Student: What is the target, and where does the binder sit?

Tutor: It is RusA, a prophage-encoded endonuclease from Brevibacterium that resolves Holliday junctions. The site centres on a helix, with strands and loops alongside.

Student: Here is the target sequence: MTELIVDIHKDMWQTANDRTHWARKAKRTKAVRLLANMTARSQKLTVPTPCIAIAQIGYLAADKSRVDVDNAQPTLKAVIDGITDAGAWADDDSKSVGEISYRRGPRSPVKDHYRIHLKFIDQHVPF

And the starting 65-residue minibinder: QEEERERRQERLVKKYQKAYKKFLKALFKLSDDDDDDPHYDRPDYKRALELADILQELQEQILQQ

The two are predicted to dock like this:
């Protein structure tokens, strides 16, 4: 099973209802995308294609509402874009990830960091 | 000797912490730039990538013990 853990400092985390000026939102998105890119490259990540991705989101608090899970989507997208920038997909086809499901995971073990723990499941084998 | 091993480990952890702080600072600088042009030749982009590689190398050394 191929995995990637990206610990995202709270200052780079954004939510869907964030009222911050659009330029600051773009900066946070860019920072997360760069972080994921460099993490994937340093690990020499290669993700099987096609695959299904399961993301477990570790929050600063032990209990998060379902709204908070939806609010992770902008950050998760930035992480996936960073993995793409790193050239980590085994196939150059951008449709390599057929489906991404995400759910609340354990509380983040790193102070002042959210955690995105991605697990990639190879889809070339029949179910 | 154990004391020498412990001092080497402590030195490696301190190097890691310093590099991580620099890495975060580099990421925030890159994110503050309003330039939409992806300048992979930029010195600050190359430095952030070098720091990421250094962090991975230090982590590997720390884990070897």
């Amino acid at each position: 099973m191929t995995e990637l853990i990206v610990d995202i400092h709270k200052d780079m985390w954004q939510t869907a209802n964030d009222r911050t000026h659009w330029a600051r939102k773009a900066k946070r998105t860019k920072a997360v995308r760069l972080l994921a890119n460099m993490t994937a490259r340093s690990q020499k990540l290669t993700v099987p294609t096609p695959c299904i991705a399961i993301a477990q989101i570790g929050y600063l608090a032990a209990d998060k509402s379902r709204v908070d899970v939806d609010n992770a989507q902008p950050t998760l997208k930035a992480v996936i874009d960073g993995i793409t920038d790193a050239g980590a997909w085994a196939d150059d086809d951008s449709k390599s990830v057929g489906e991404i499901s995400y759910r609340r995971g354990p509380r983040s073990p790193v102070k002042d960091h959210y955690r995105i723990h991605l697990k990639f499941i190879d889809q070339h084998v029949p179910f | 000797q154990e004391e020498e091993r412990e001092r080497r480990q402590e030195r490696l952890v301190k190097k890691y912490q310093k590099a991580y702080k620099k890495f975060l600072k580099a990421l925030f600088k890159l994110s503050d730039d309003d330039d939409d042009d992806p300048h992979y030749d930029r010195p600050d982009y190359k430095r952030a990538l070098e720091l990421a590689d250094i962090l991975q190398e230090l982590q590997e050394q720390i884990l070897q013990q």

How do they meet?

Tutor: Every structure and outcome here is a computer prediction, with nothing measured in a lab. The binder's first helix lays F23 and L27 against the target's L35 and M38, and its D32 pairs with target K27. The second helix also covers target M38 and hydrogen-bonds to S42 and Q43. The best design so far is the incumbent.

Student: What would you expect from F28M/S31D/A48Y/D53S?

Tutor: Weaker binding, likely, and the model cannot place this design reliably. Originally, binder F28 touches target M12, S31 touches K30 and A31, A48 touches M38, and D53 hydrogen-bonds to S42. With all four changed, no single swap can be blamed.

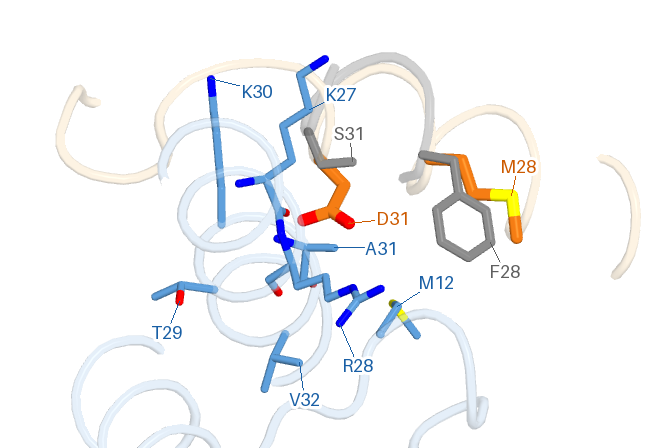
S31D and F28M laid onto the earlier pose near target M12, K30 and A31, with old side chains gray, new ones orange and target residues blue. The close-ups each come from a single predicted structure, whose polar contacts are dashed; the text goes by what most predictions agree on, which may be fewer bonds.

Student: Is the D32Y version a better binder than the incumbent?

Tutor: No, it is predicted to be poorer, and its position is uncertain. Tyrosine lacks the charge for the salt bridge to target K27, which suggests that this pairing helps anchor the binder.

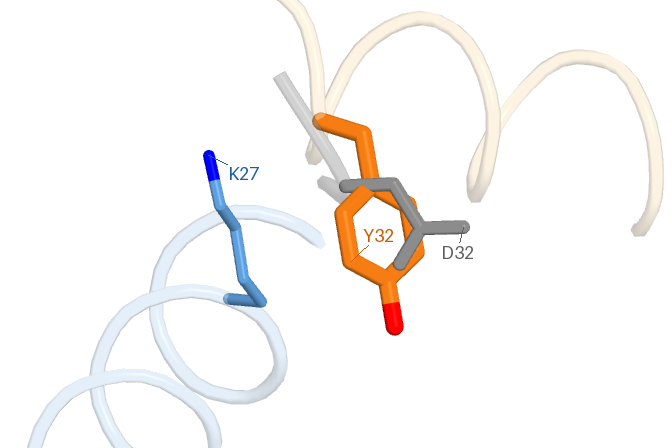
D32Y beside target K27.

Student: How does F28E/D35T/L49R compare?

Tutor: It probably underperforms, with no dependable placement. Binder F28 and L49 lie against target M12 and M38, where charges may be unwelcome, and arginine would also face target R41. Binder D35 only grazes target K30.

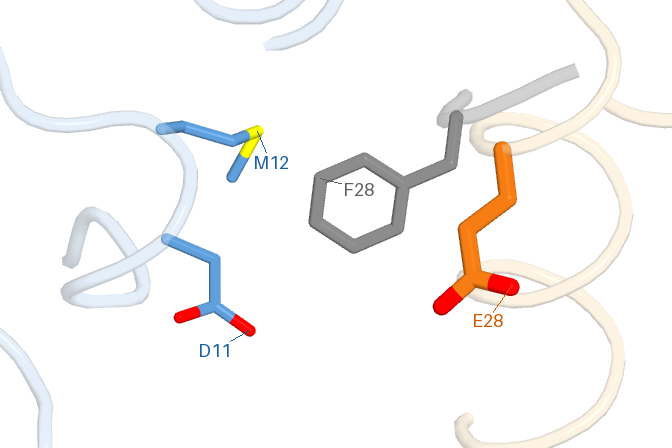
F28E laid onto the earlier pose near target D11 and M12.

Student: What should I expect from L30Y?

Tutor: Weaker predicted binding, without a settled arrangement. Binder L30 rests against target L34 and makes a backbone hydrogen bond to K30. An aromatic ring may fit poorly there.

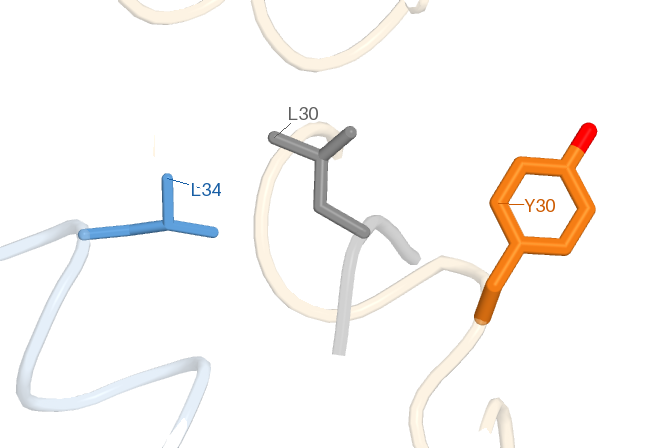
L30Y laid onto the earlier pose beside target L34.

Student: Does Y20R/L30S/A48G/Q56Y make a better binder?

Tutor: No, a poorer one in the prediction, and its docking is unresolved. The swaps alter hydrogen bonds from binder Y20 and Q56 to target H113 and Q43, and shrink the side chains against target L34 and M38. Any of these could matter.

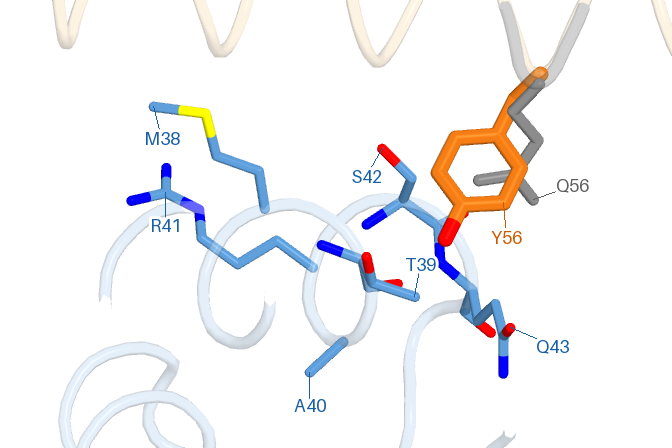
Q56Y laid onto the earlier pose near target S42 and Q43.

Student: Evaluate L24Y against the incumbent.

Tutor: It probably outperforms it, and becomes the incumbent. Leucine hardly reaches target M12, whereas tyrosine lies against H9, D11 and M12 and hydrogen-bonds to D11. A longer side chain with a polar tip seems to suit this mixed surface. Binder Y16 and Y20 also gain hydrogen bonds to target D7, while those to target H113 and N37 disappear.

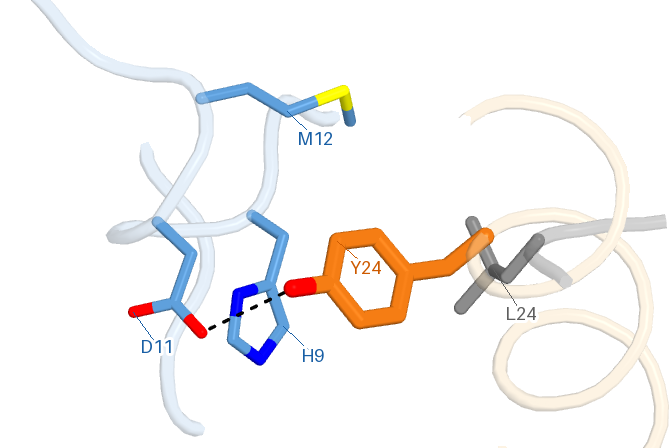
L24Y with target H9, D11 and M12.

Student: What would you expect if L30I/S31V/Q59R were added?

Tutor: Much stronger predicted binding, so all three carry forward. Binder I30 sits against target L34, which leucine by now only brushes. V31 extends serine's contacts with target K30 and A31 to K27, plausibly using the lysines' nonpolar stems. R59 makes firmer contact with target I5. Binder Y24 also gains hydrogen bonds to the backbone of target D7 and H9. The credit cannot be divided among the swaps.

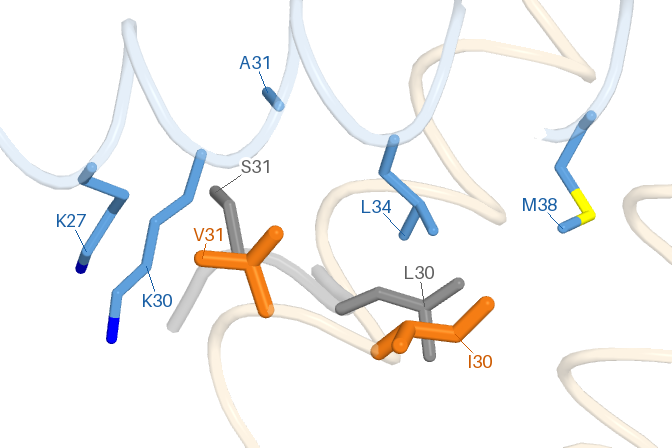
S31V and L30I with target K27, K30, A31 and L34.

Student: Is F23Y/L49M/D53F a better binder?

Tutor: No, it is predicted to be far poorer. Binder Y23 keeps its contacts and adds a hydrogen bond to the backbone of target L35, while M49 trades target S42 for M38. F53 still touches target S42 but loses aspartate's hydrogen bonds to it. That loss may matter, as may putting a hydroxyl into a nonpolar patch.

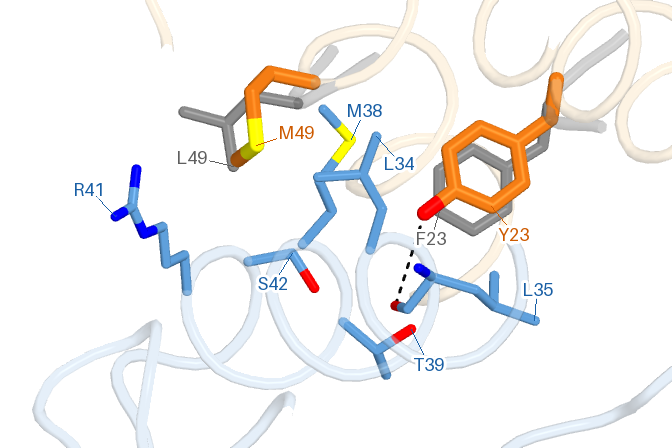
F23Y and L49M near target L35, M38, R41 and S42.

Student: How does A52S affect things?

Tutor: It probably matches the incumbent, which stays. Serine retains the contact with target M38 and adds hydrogen bonds to its backbone and to S42. New hydrogen bonds need not pay, perhaps because they replace bonds to water.

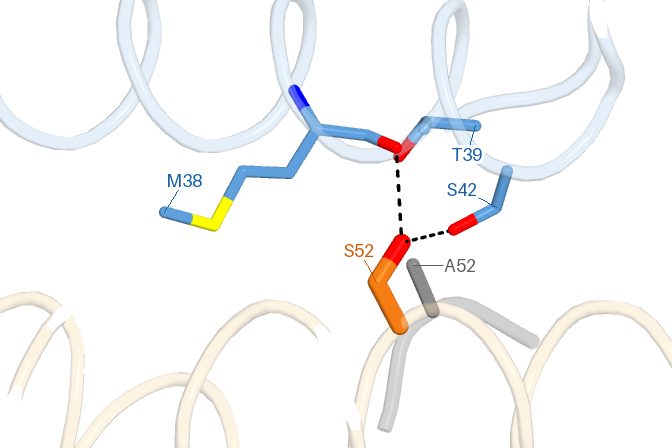
A52S with target M38, T39 and S42.

Student: What do you expect of F28N/V31P/L49M?

Tutor: Much weaker binding, likely, with no trustworthy placement. Binder F28 and V31 together cover target M12, K27, K30 and A31. Asparagine offers less nonpolar surface, and proline can disrupt a helix. The swap at binder L49, beside target R41 and S42, cannot be judged separately.

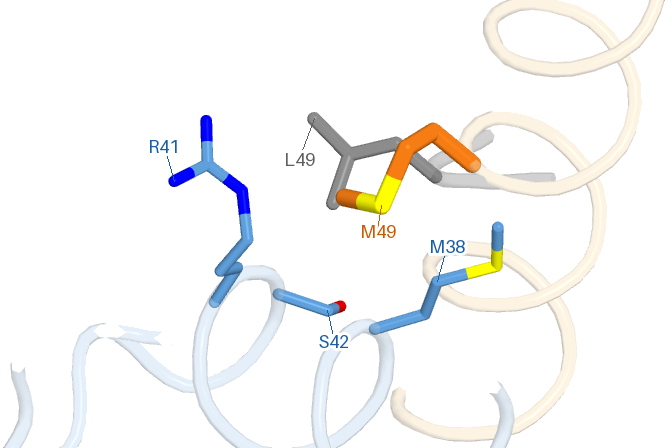
L49M with target M38, R41 and S42.

Student: Is A19V/Y24K/F28Y/R47Y better than the incumbent?

Tutor: Yes, it is predicted to bind better, and takes over with all four swaps. Binder K24 gives up tyrosine's backbone hydrogen bonds but forms a salt bridge with target D11 and still touches M12. Y28 adds target R28 to phenylalanine's contacts. Elsewhere, binder V13 meets target V110, and Q17 and Y20 hydrogen-bond to the backbone of target K111 and H9. Positions 19 and 47 make no lasting contact, so 24 and 28 are the likelier contributors, though neither is isolated.

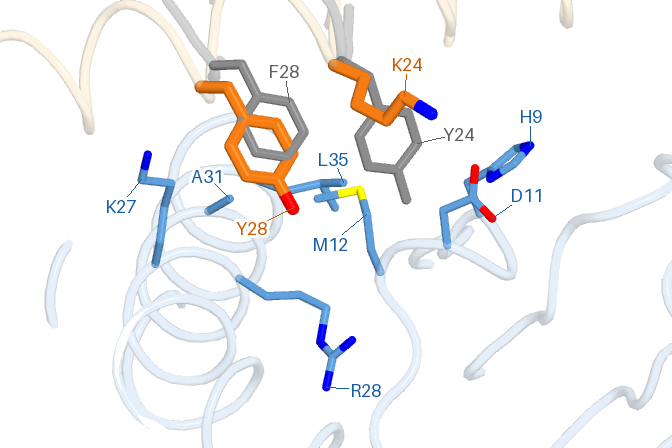
Y24K and F28Y with target D11, M12, K27 and R28.

Student: Evaluate Q1S/V13I/Y20F.

Tutor: It probably equals the incumbent and is not kept. Binder position 1 stays clear of the target, and I13 has a looser hold than valine on target V110. F20 loses the hydrogen bonds to the backbone of target D7 and H9, but keeps the ring's contacts and adds L35.

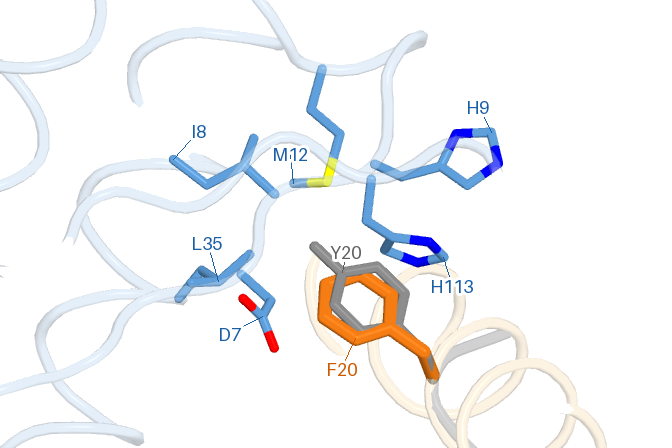
Y20F with target D7, I8, H9, L35 and H113.

Student: What would you expect from K24E/I30F/V31L?

Tutor: Far weaker predicted binding. Binder E24 loses the salt bridge to target D11, which would repel it, and hydrogen-bonds to H113 instead. F30 still touches target L34, while L31 trades target K27 for L34. The contacts of binder V13 and Q17 with target V110 and K111 also go. Charge reversal is a plausible cause, but the added bulk could contribute.

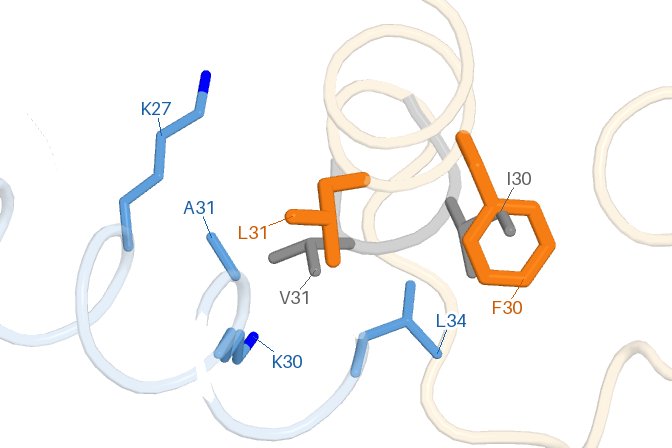
V31L and I30F with target K27, K30, A31 and L34.

Student: Does P38Y give a better binder?

Tutor: No, they are predicted to be on par, so the incumbent stays. Neither side chain at this binder loop position keeps contact with the target.

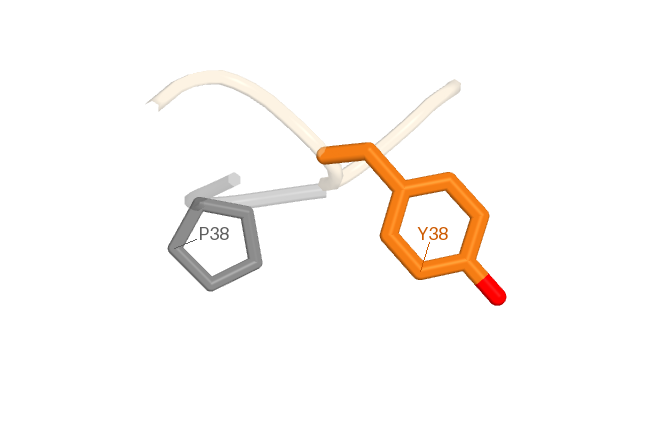
P38Y, with the old binder laid onto the new pose and no target residue close enough to draw.

Student: How does D35G compare?

Tutor: It probably performs about the same, and is not adopted. This binder loop position has no lasting target contact before or after, so its charge appears dispensable.

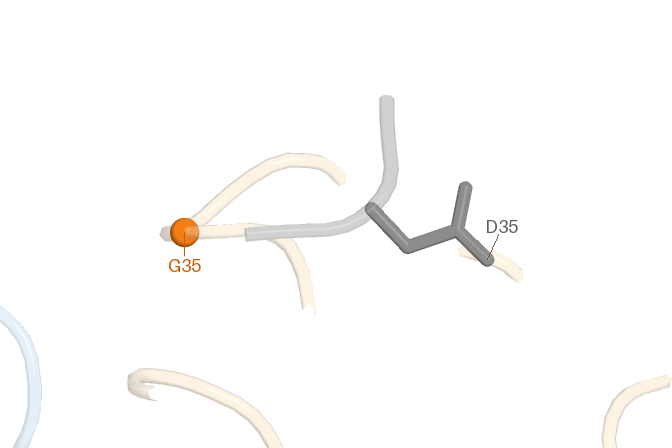
D35G, with the old binder laid onto the new pose and no target residue near enough to show.

Student: What should I expect from A48G?

Tutor: Much weaker binding, likely. Alanine's methyl group rests on target M38, which glycine scarcely reaches. The binder shifts, its V13 leaves target V110, and its Y16 moves from target D7 to H113. The methyl probably helps seat the second helix, and glycine may also loosen the helix itself.

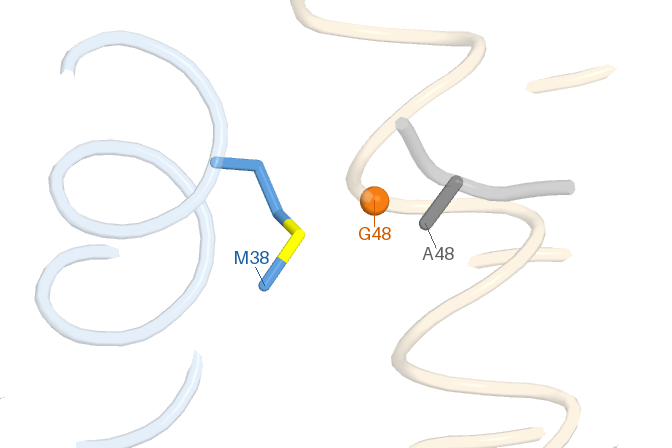
A48G beside target M38.

Student: Is Y20F alone a better binder?

Tutor: No, the prediction puts them level, and tyrosine stays. The ring again covers target D7, I8, H9 and H113 and adds L35, without the backbone hydrogen bonds. This suggests that the ring matters more than its hydroxyl.

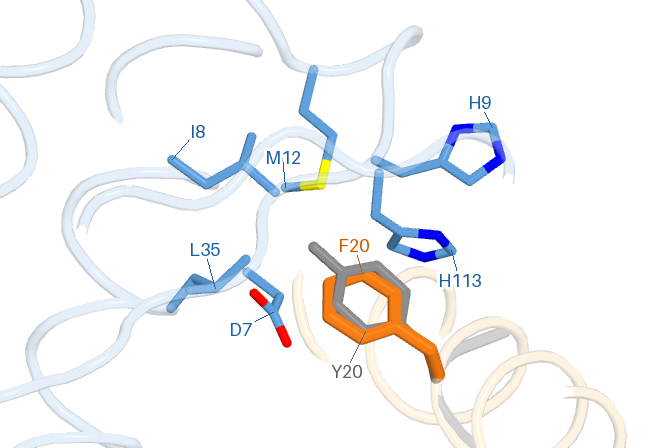
Y20F among target D7, I8, H9, L35 and H113.

Student: Evaluate F23M/K24E/V31L/L49E.

Tutor: It probably underperforms. Binder M23 keeps target M38 but loses L35, and E24 again abandons target D11 for H113. L31 keeps valine's contacts, and E49 gains a salt bridge with target R41. That evidently does not compensate: the binder shifts, and its V13 and Y16 lose target V110 and D7.

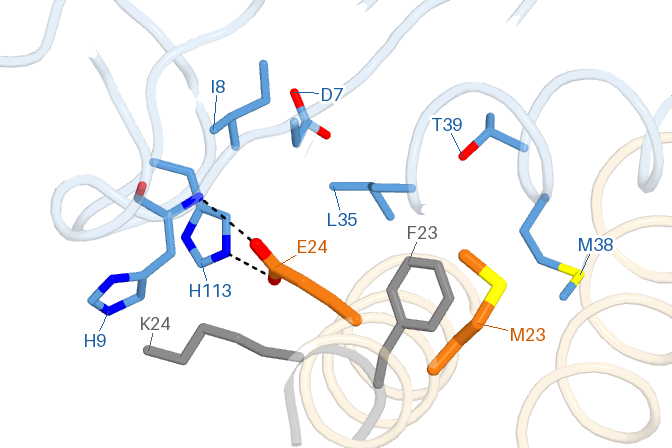
K24E and F23M near target H9, L35, M38 and H113.

Student: What would you expect from Q56N?

Tutor: Roughly unchanged binding, probably, so glutamine stays. The shorter amide keeps the hydrogen bond to target Q43 and adds one to S42, with no evident benefit.

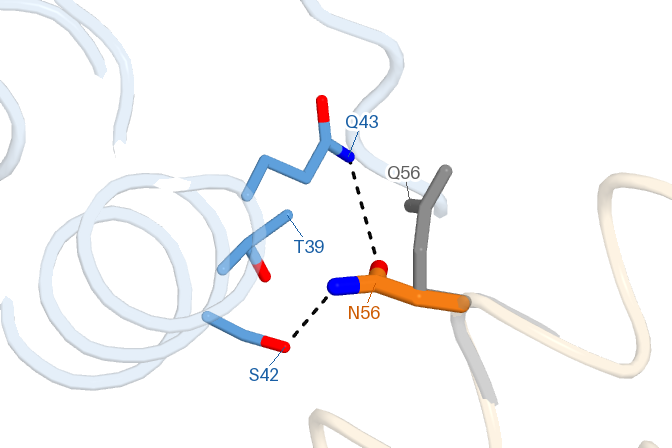
Q56N with target T39, S42 and Q43.

Student: Which design is best overall?

Tutor: The one with A19V/L24K/F28Y/L30I/S31V/R47Y/Q59R relative to the start. It is predicted to bind far better than the starting design, with a confidently modelled interface.

Its sequence is: QEEERERRQERLVKKYQKVYKKFKKALYKIVDDDDDDPHYDRPDYKYALELADILQELREQILQQ

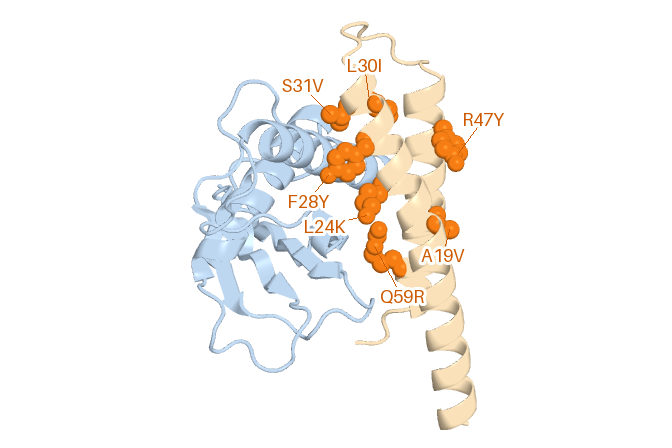
The final complex, with the target pale blue, the binder pale orange and side chains that differ from the start as orange spheres.

Student: So what does this target want from a binder?

Tutor: The predictions favor a nonpolar centre over target L34, L35 and M38, supplied by binder F23, L27, I30, A48 and L49. Position 48 does best with alanine, and 52 accepts alanine or serine. Further along, binder V31 and an aromatic residue at 28 cover the target around K27 and A31.

Around that centre, they favor matched charges: binder K24 with target D11, D32 with K27, and R59 with D7. Binder position 20 takes either tyrosine or phenylalanine against target H9 and H113, while V13, Y16 and Q17 reach the target loop at V110. At the polar edge, binder D53 and an amide at 56 hydrogen-bond to target S42 and Q43.

The clearest things to avoid, since they lose as single swaps, are glycine at binder position 48 and tyrosine at 30 or 32. Glutamate at 24, leucine at 31 and replacements for F23, L49 or D53 appear only in losing combinations, so those warnings are less certain. The swaps at loop positions 35 and 38, and extra hydrogen bonds to target S42, bring no predicted gain.